# Substitutions in a minibinder against a Streptomyces ricin-type lectin domain

This site poses a problem of mixed chemistry. It is built largely from loops, where charged side chains and exposed backbone surround a few hydrophobic residues, so a binder must cover nonpolar surface without stranding polar groups. The target is a ricin-type beta-trefoil lectin domain protein from Streptomyces, possibly a single domain of it.

Target sequence: MKKVRAIAGLGVAAAVMLSASPASAVDWEPGIIGFKNVHTGKCLSGSGRSVGQETCGLPVSGGSRSTDWYIAEDVNATKQNQMIRNKSTGLCLDTNGTDVYLSGCNSSDDGQLWGFNNCEGALGHGDRLLTGWNSGGVNLPVRGTVDNVDKSLWHLTTGAGCGG

Starting minibinder, 73 residues: KLIVPYMSKVDVKGLSEEEKEEAIKEAAKKAREIVKKEFPGYKIVGEEARIINFNANNGDILNVLFFFEIEEK

Folding the sequences together gives this model.
């Protein structure tokens, strides 16, 4: 199908246009990453020790945004063991296997080492993928329990994807 | 349908483009066998592949993420 634009018209494009609306446009600082879920259209967010999904660029007290992240450390410089820090909390993305939360950054904590490639947008730990749900929740579900691959895909909000 | 992701590391050092395609096909075949054993009450009804990592070891290793669609037999 060569037609890409008008099919995303008013009915379907309303959801897409809401994510791209001028009133919600986000001005990302250099080096800041937003991870936008392909299925939900919301961004990975951190608040306190909790990880969820919010409107991309959501402000929190103190002028920071809950959806701003950056690579705090790439352990062993492999691009496969990356520590991902939430800017507003200063805490790192962490997991106990299924649950995803924030903890004080510690490169010796295996649960804080993530693989991410902006080309295909999967954010992984072990054999599981970070997954966003319509409820706004985020976790690492057991393999074989996700019904739509787009729930497990995250695109950078600050730049073109791979091949773009 | 349910989605089973599987990550394969594929050594592509010194391979032609055709040889890379064959290496990825072989990785998919091995991954499919593993998923079949892991989910014995299910059948695979779909498969997608994505290259998710490009930077390992001077580009000599491809990380290929397979998504297998499964459903109960």
């Amino acid at each position: 199908m060569k037609k890409v634009r008008a099919i995303a018209g008013l009915g379907v494009a309303a959801a897409v246009m809401l994510s791209a609306s001028p009133a919600s446009a986000v001005d990302w600082e250099p080096g800041i990453i937003g991870f936008k879920n392909v299925h939900t259209g919301k961004c990975l967010s951190g608040s306190g020790r909790s990880v969820g999904q919010e409107t991309c660029g959501l402000p929190v007290s103190g002028g920071s945004r809950s959806t701003d992240w950056y690579i705090a450390e790439d352990v062993n410089a492999t691009k496969q063991n990356q520590m991902i820090r939430n800017k507003s909390t200063g805490l790192c993305l962490d997991t106990n296997g299924t649950d995803v939360y924030l903890s004080g950054c510690n490169s010796s904590d295996d649960g804080q080492l993530w693989g991410f490639n902006n080309c295909e947008g999967a954010l992984g730990h072990g054999d599981r993928l970070l997954t966003g749900w319509n409820s706004g929740g985020v976790n690492l579900p057991v393999r074989g329990t996700v019904d739509n691959v787009d729930k497990s895909l995250w695109h950078l909000t600050t730049g073109a994807g791979c091949g773009g | 349908k349910l989605i089973v992701p599987y990550m394969s590391k594929v050594d592509v050092k010194g391979l032609s483009e055709e040889e890379k395609e064959e290496a990825i096909k072989e990785a998919a075949k091995k991954a499919r066998e593993i998923v079949k054993k892991e989910f014995p009450g299910y059948k695979i009804v779909g498969e997608e592949a994505r290259i998710i990592n490009f930077n390992a070891n001077n580009g000599d290793i491809l990380n290929v993420l397979f998504f297998f669609e499964i459903e109960e037999k």

All structures and binding outcomes here are computed predictions, not experimental measurements.

At the start, the binder's first strand pairs with target G144 and V146 through backbone hydrogen bonds, while binder E38 and R50 form salt bridges with target R143 and E120. Each candidate is built on the working design, the best one so far, and compared with it by a computational model.

## N58->R

Binder N58 sits in a loop and has no lasting contact with the target. With arginine there, the candidate ranks lower, and the starting design stays. The model cannot place the variant reliably, and the contacts offer no explanation.

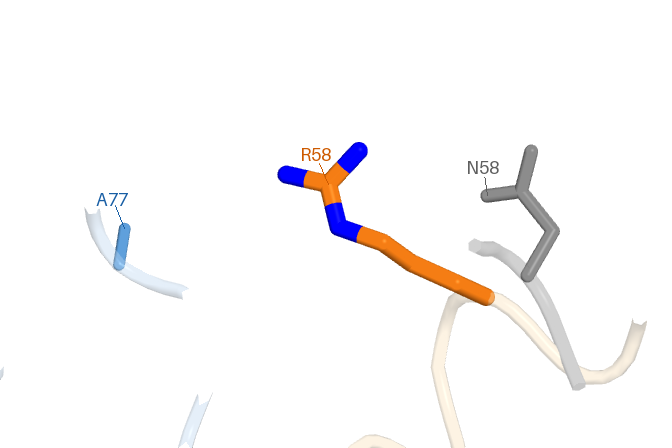
N58->R overlaid on the earlier pose near target A77, with the old side chain gray, the new one orange and target residues blue. In every panel, a dashed line is a polar contact in that particular model; some don't hold up in repeat predictions, and the text doesn't count them.

## A56->R

Binder A56, in the same loop, also lacks a steady partner. By the model, this candidate is less likely to bind, and it is dropped. Its placement is uncertain, though a long cationic side chain may be hard to accommodate near target K79.

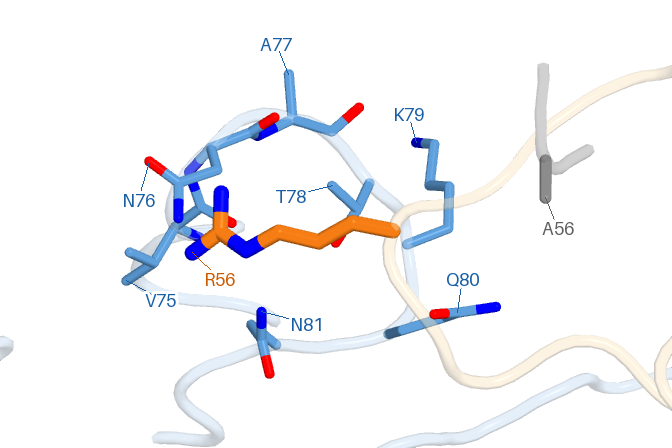
A56->R overlaid on the earlier pose, beside target V75 through N81.

## K1->R/R50->K

Binder K1 grazes target V146 and D147, and R50, on the second strand, pairs with target E120. The candidate ranks lower and is set aside. No dependable complex emerges. Both substitutions preserve charge, so side-chain shape or hydrogen bonding may matter at one or both positions.

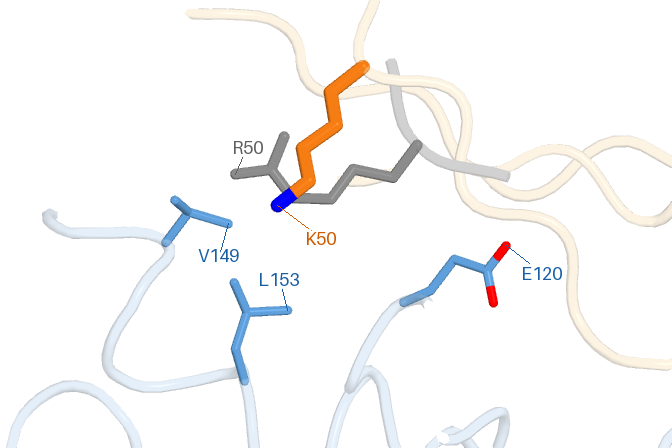
R50->K with target E120, V149 and L153.

## P5->L

Binder P5, in the first strand, rests against target L129 and R143, and its backbone hydrogen-bonds to R143. Leucine makes predicted binding less likely, so proline stays. The variant has no clear binding mode, perhaps because proline's compact ring holds the strand in a shape that fits the target.

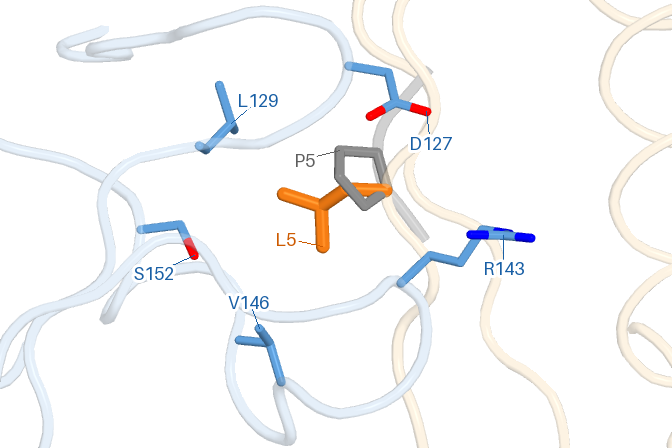
P5->L among target D127, L129, R143, V146 and S152.

## E38->T/F54->W

Binder E38, on the helix, forms a salt bridge with target R143, while loop residue F54 lies against target N117. This candidate ranks far higher and becomes the working design.

T38 still touches target R143, and W54 only brushes target Q80 and N117. The whole binder shifts: its Y6 gains a hydrogen bond to target D127 and its P5 meets target V146 and S152, while its I3 gives up the backbone bond to target G144. The benefit may come from this new seating, but the candidate does not separate the two substitutions.

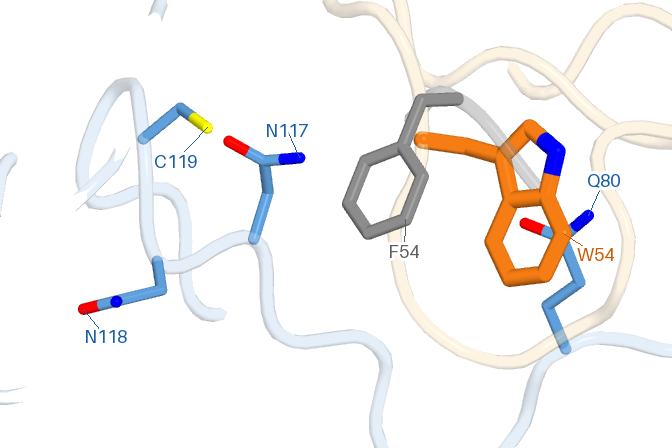
F54->W with target Q80, N117, N118 and C119.

## F39->Y/L65->E

Binder F39, in a loop, contacts target R143 and T145, and L65, on the third strand, covers target A122 and L129. The model finds the candidate far less likely to bind, and it is discarded. Its position on the target is unresolved. Burying a carboxylate against nonpolar residues is a plausible cost, though the tyrosine may contribute.

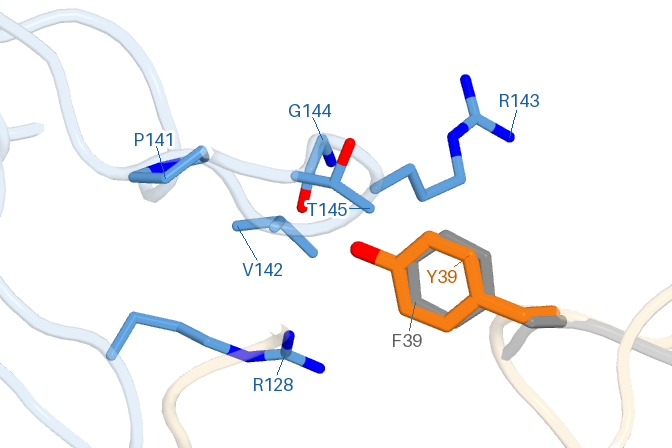
F39->Y overlaid on the earlier pose, near target R128 and P141 through T145.

## M7->T/I61->Y

Binder M7, in the first strand, lies across target G124, D127 and L129 and pairs with the D127 backbone. Binder I61, in the third strand, touches target Q80. The pair ranks far lower and is not kept. The model finds no convincing arrangement. Threonine may be too short to replace methionine, or tyrosine too bulky for its place.

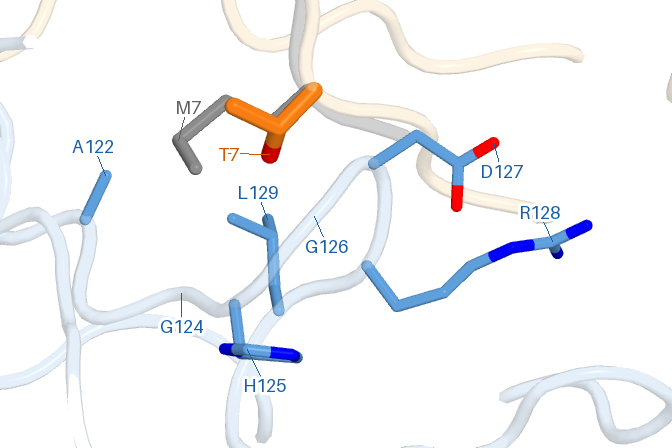
M7->T overlaid on the earlier pose, with target A122 and G124 through L129.

## K9->Q

Binder K9, further along the first strand, makes only glancing contact with target Q80 and N81. With glutamine, the candidate is more likely to bind, by the model, and becomes the working design.

Q9 settles against target K79 and Q80. Binder N57 gains a hydrogen bond to the backbone of target T78, and binder I61 reaches target K79. Removing a positive charge beside that lysine probably lets the surfaces approach.

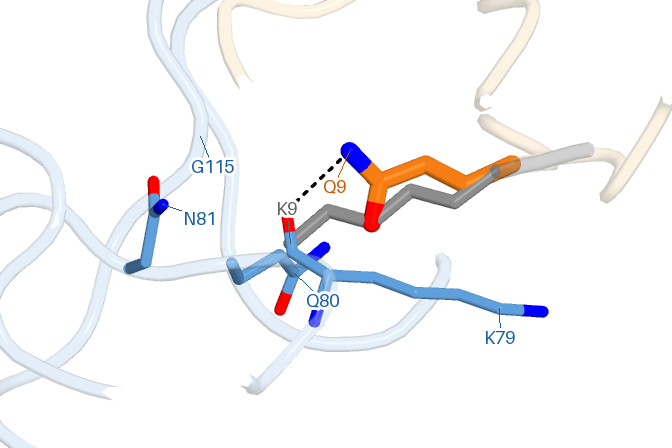
K9->Q with target K79, Q80, N81 and G115.

## T38->E

Binder T38 touches target R143, and this substitution restores the original glutamate. The candidate ranks higher and is carried forward.

E38 keeps the contact with R143, but its salt bridge now goes to target R128. Binder F39 also gains contact with target G144, while binder P5 loses target S152. An acid seems well suited to these two arginines. Since threonine proves dispensable, the earlier large gain probably came from W54.

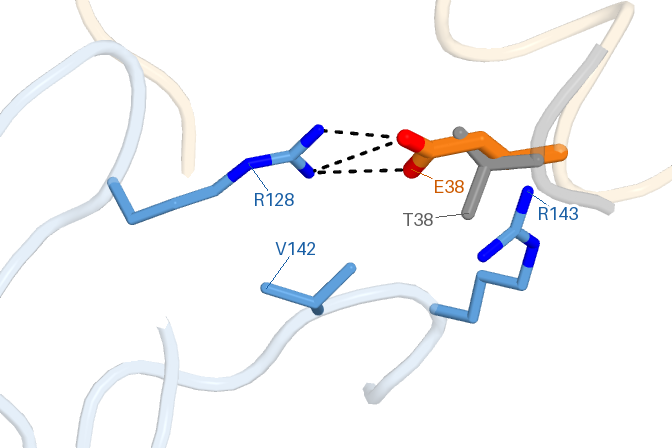
T38->E with target R128, V142 and R143.

## N57->R

In the working design, binder loop residue N57 hydrogen-bonds to the backbone of target K79. Arginine leaves the ranking about the same and is not adopted. R57 forms a salt bridge with target D74, apparently trading one polar contact for another of similar worth.

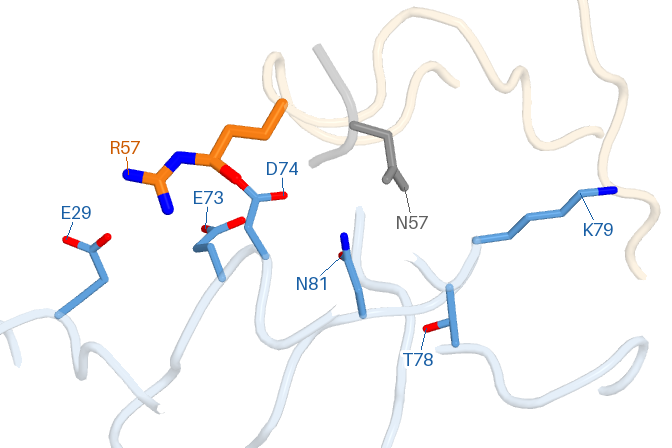
N57->R with target residues including D74, T78 and K79.

## K1->L

Binder K1, at the chain's start, lightly touches target V146 and D147. The leucine candidate ranks far lower, so lysine remains. No reliable complex is predicted. Lost attraction to D147 may play a part, but such faint contacts do not explain so large a drop, and the earlier candidate with arginine here kept the charge yet also fell.

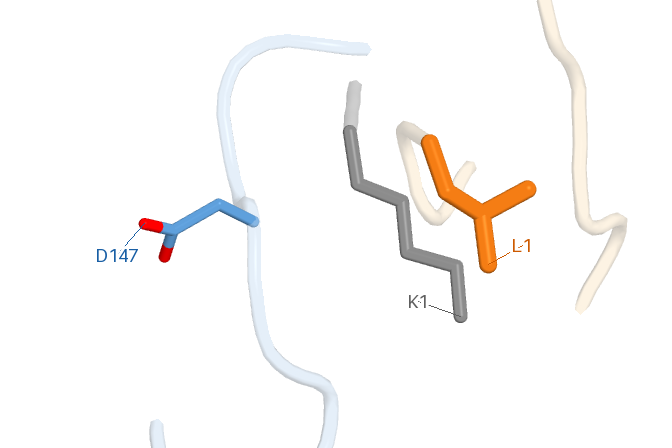
K1->L beside target D147.

## D11->N/W54->F

Binder D11, in the first strand, skims target K79, while binder W54 now lies along target G115, F116 and N117. Predicted binding becomes far less likely, and neither substitution is kept. The binder's placement is uncertain. A smaller ring probably covers this stretch less well, consistent with the earlier gain, although the loss of D11's charge could also matter.

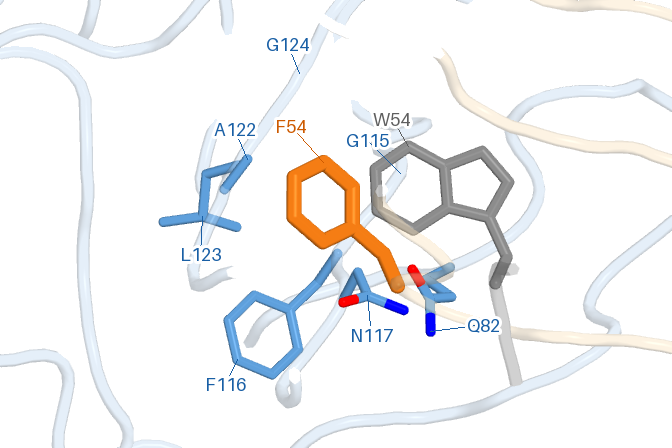
W54->F overlaid on the earlier pose, with target residues including G115, F116 and N117.

## F39->Y

Binder F39 sits against target R143, G144 and T145. Tried alone, tyrosine ranks lower, and phenylalanine stays. Y39 adds a hydrogen bond to the G144 backbone but loses contact with T145. The new bond may not repay the cost of taking the hydroxyl out of water.

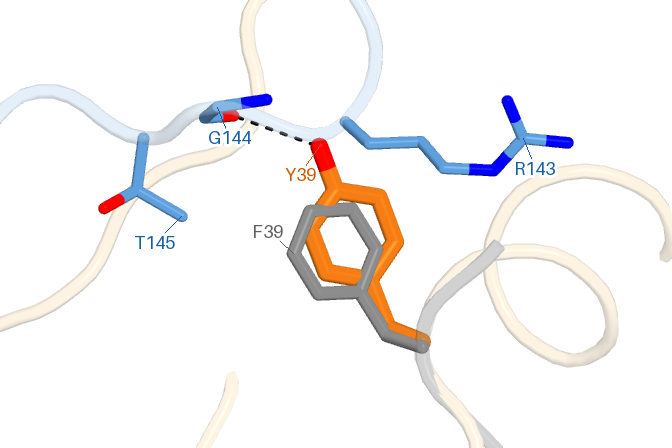
F39->Y with target R143, G144 and T145.

## I52->N

Binder I52, on the second strand, contacts target N117 and E120. The candidate is about as likely to bind, by the model, and isoleucine is retained. N52 hydrogen-bonds to N117 but no longer touches E120, and binder P5 regains target S152. These changes seem to cancel out.

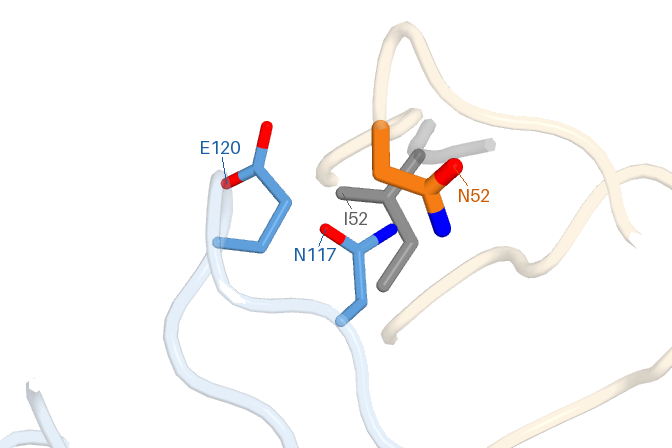
I52->N with target N117 and E120.

## M7->F/R50->L

Binder M7 spans target G124, D127 and L129, whereas binder R50 now only grazes target E120, V149 and L153. This candidate ranks far lower and is dropped.

Neither new side chain holds a steady contact. The binder shifts, recovering its original hydrogen bonds to target G144 and R143, while its Y6 loses target D127 and R128. A rigid ring may not fit where flexible methionine did, but the effect of R50->L cannot be separated.

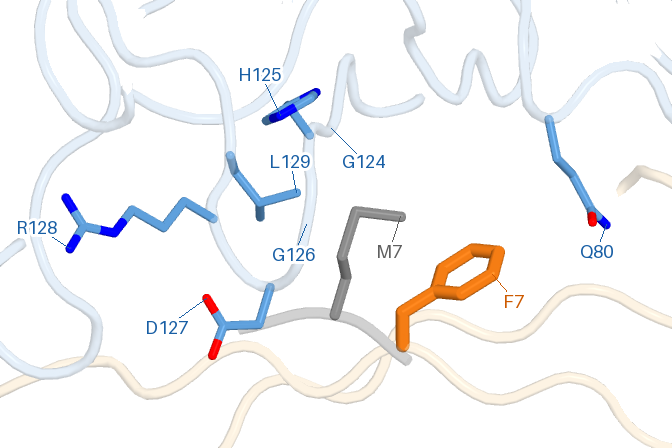
M7->F with target Q80 and G124 through L129.

## D11->Y

Binder D11 has only marginal contact with target K79. With tyrosine, the ranking is essentially unchanged, and the working design stands. Y11 finds no steady partner. The acid thus appears dispensable, which points to W54->F as the likelier cause of the drop with D11->N/W54->F.

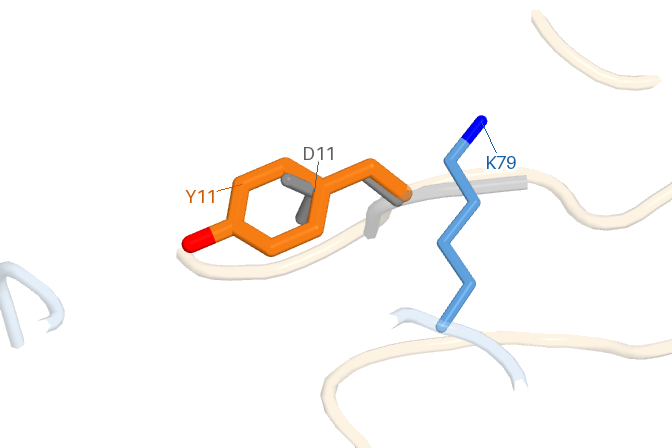
D11->Y near target K79.

## M7->V/I61->M

Binder M7 holds the target segment around D127, and binder I61 leans on target K79. The model rates the candidate far less likely to bind, and it is set aside. No trustworthy placement results. Valine may lack methionine's reach, though the change at position 61 could share the blame.

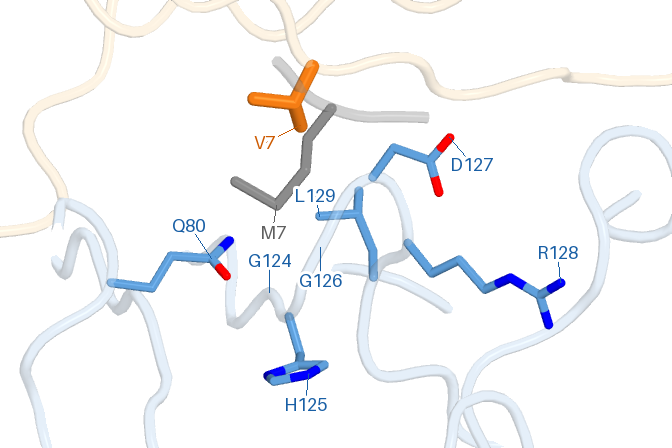
M7->V with target Q80 and G124 through L129.

## Q9->A

Binder Q9 contacts target K79 and Q80 and hydrogen-bonds to the backbone of target G126. Alanine ranks about level, so glutamine stays. A9 still touches K79 and bonds to it through its own backbone. This suggests that K9->Q helped mainly by removing lysine.

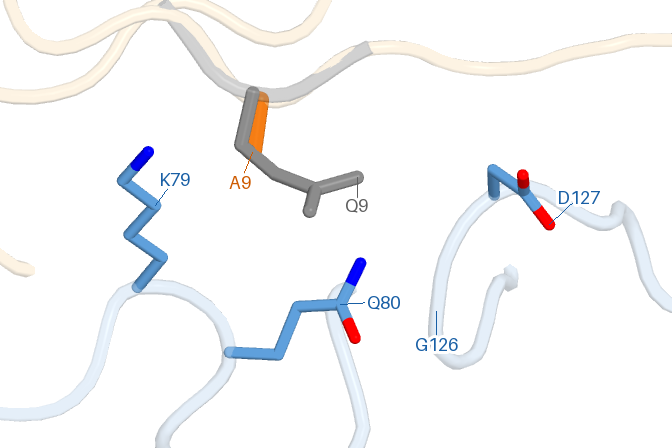
Q9->A with target K79, Q80, G126 and D127.

## K1->Y/P5->W

Binder K1 brushes target V146 and D147, and binder P5 rests on V146. The candidate ranks far lower and is not carried forward. The model cannot settle on a complex. Tryptophan may crowd the strand pairing, but other substitutions at each position have lowered the ranking alone, so either could be responsible.

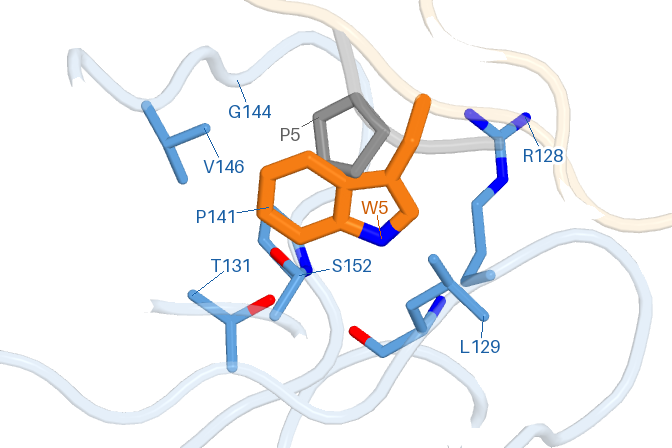
P5->W overlaid on the earlier pose, with target residues including L129, V146 and S152.

## The final design and what the target wants

The best design is the start with K9->Q/F54->W, reached when E38 is restored. By the model, it is far more likely to bind than the starting design, and its interface is predicted with confidence.

Final sequence: KLIVPYMSQVDVKGLSEEEKEEAIKEAAKKAREIVKKEFPGYKIVGEEARIINWNANNGDILNVLFFFEIEEK

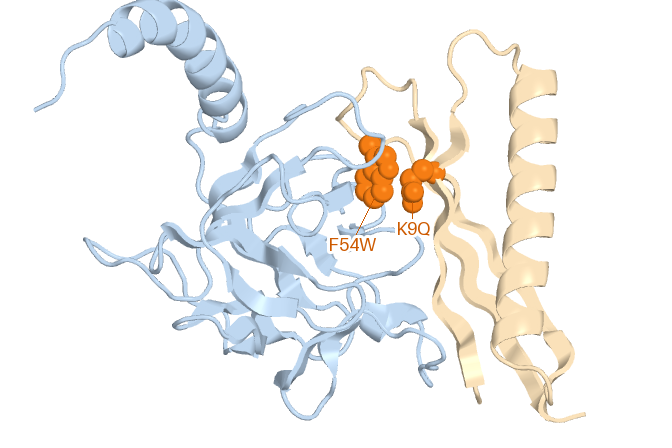
The final complex, with the target pale blue, the binder pale orange and the changed side chains, Q9 and W54, as orange spheres.

The predictions favor a first strand that pairs with the target backbone, through binder I3 at target V146 and binder M7 at target D127. Along it they prefer lysine at position 1, proline at 5 and a neutral residue, glutamine or alanine, at 9 beside target K79. Methionine appears best at 7, although it is only ever replaced alongside another residue.

Elsewhere on the binder, they favor tryptophan at 54 against target G115 to N117, glutamate at 38 near target R128 and R143, and phenylalanine over tyrosine at 39. Nonpolar binder residues L65 and F67 cover the patch around target L129.

Binder positions 11, 52 and 57 tolerate the single substitutions tried, with no predicted gain even where a new hydrogen bond or salt bridge forms. The model argues against arginine at 56 or 58, larger residues at 5 and, less directly, a charge at 65.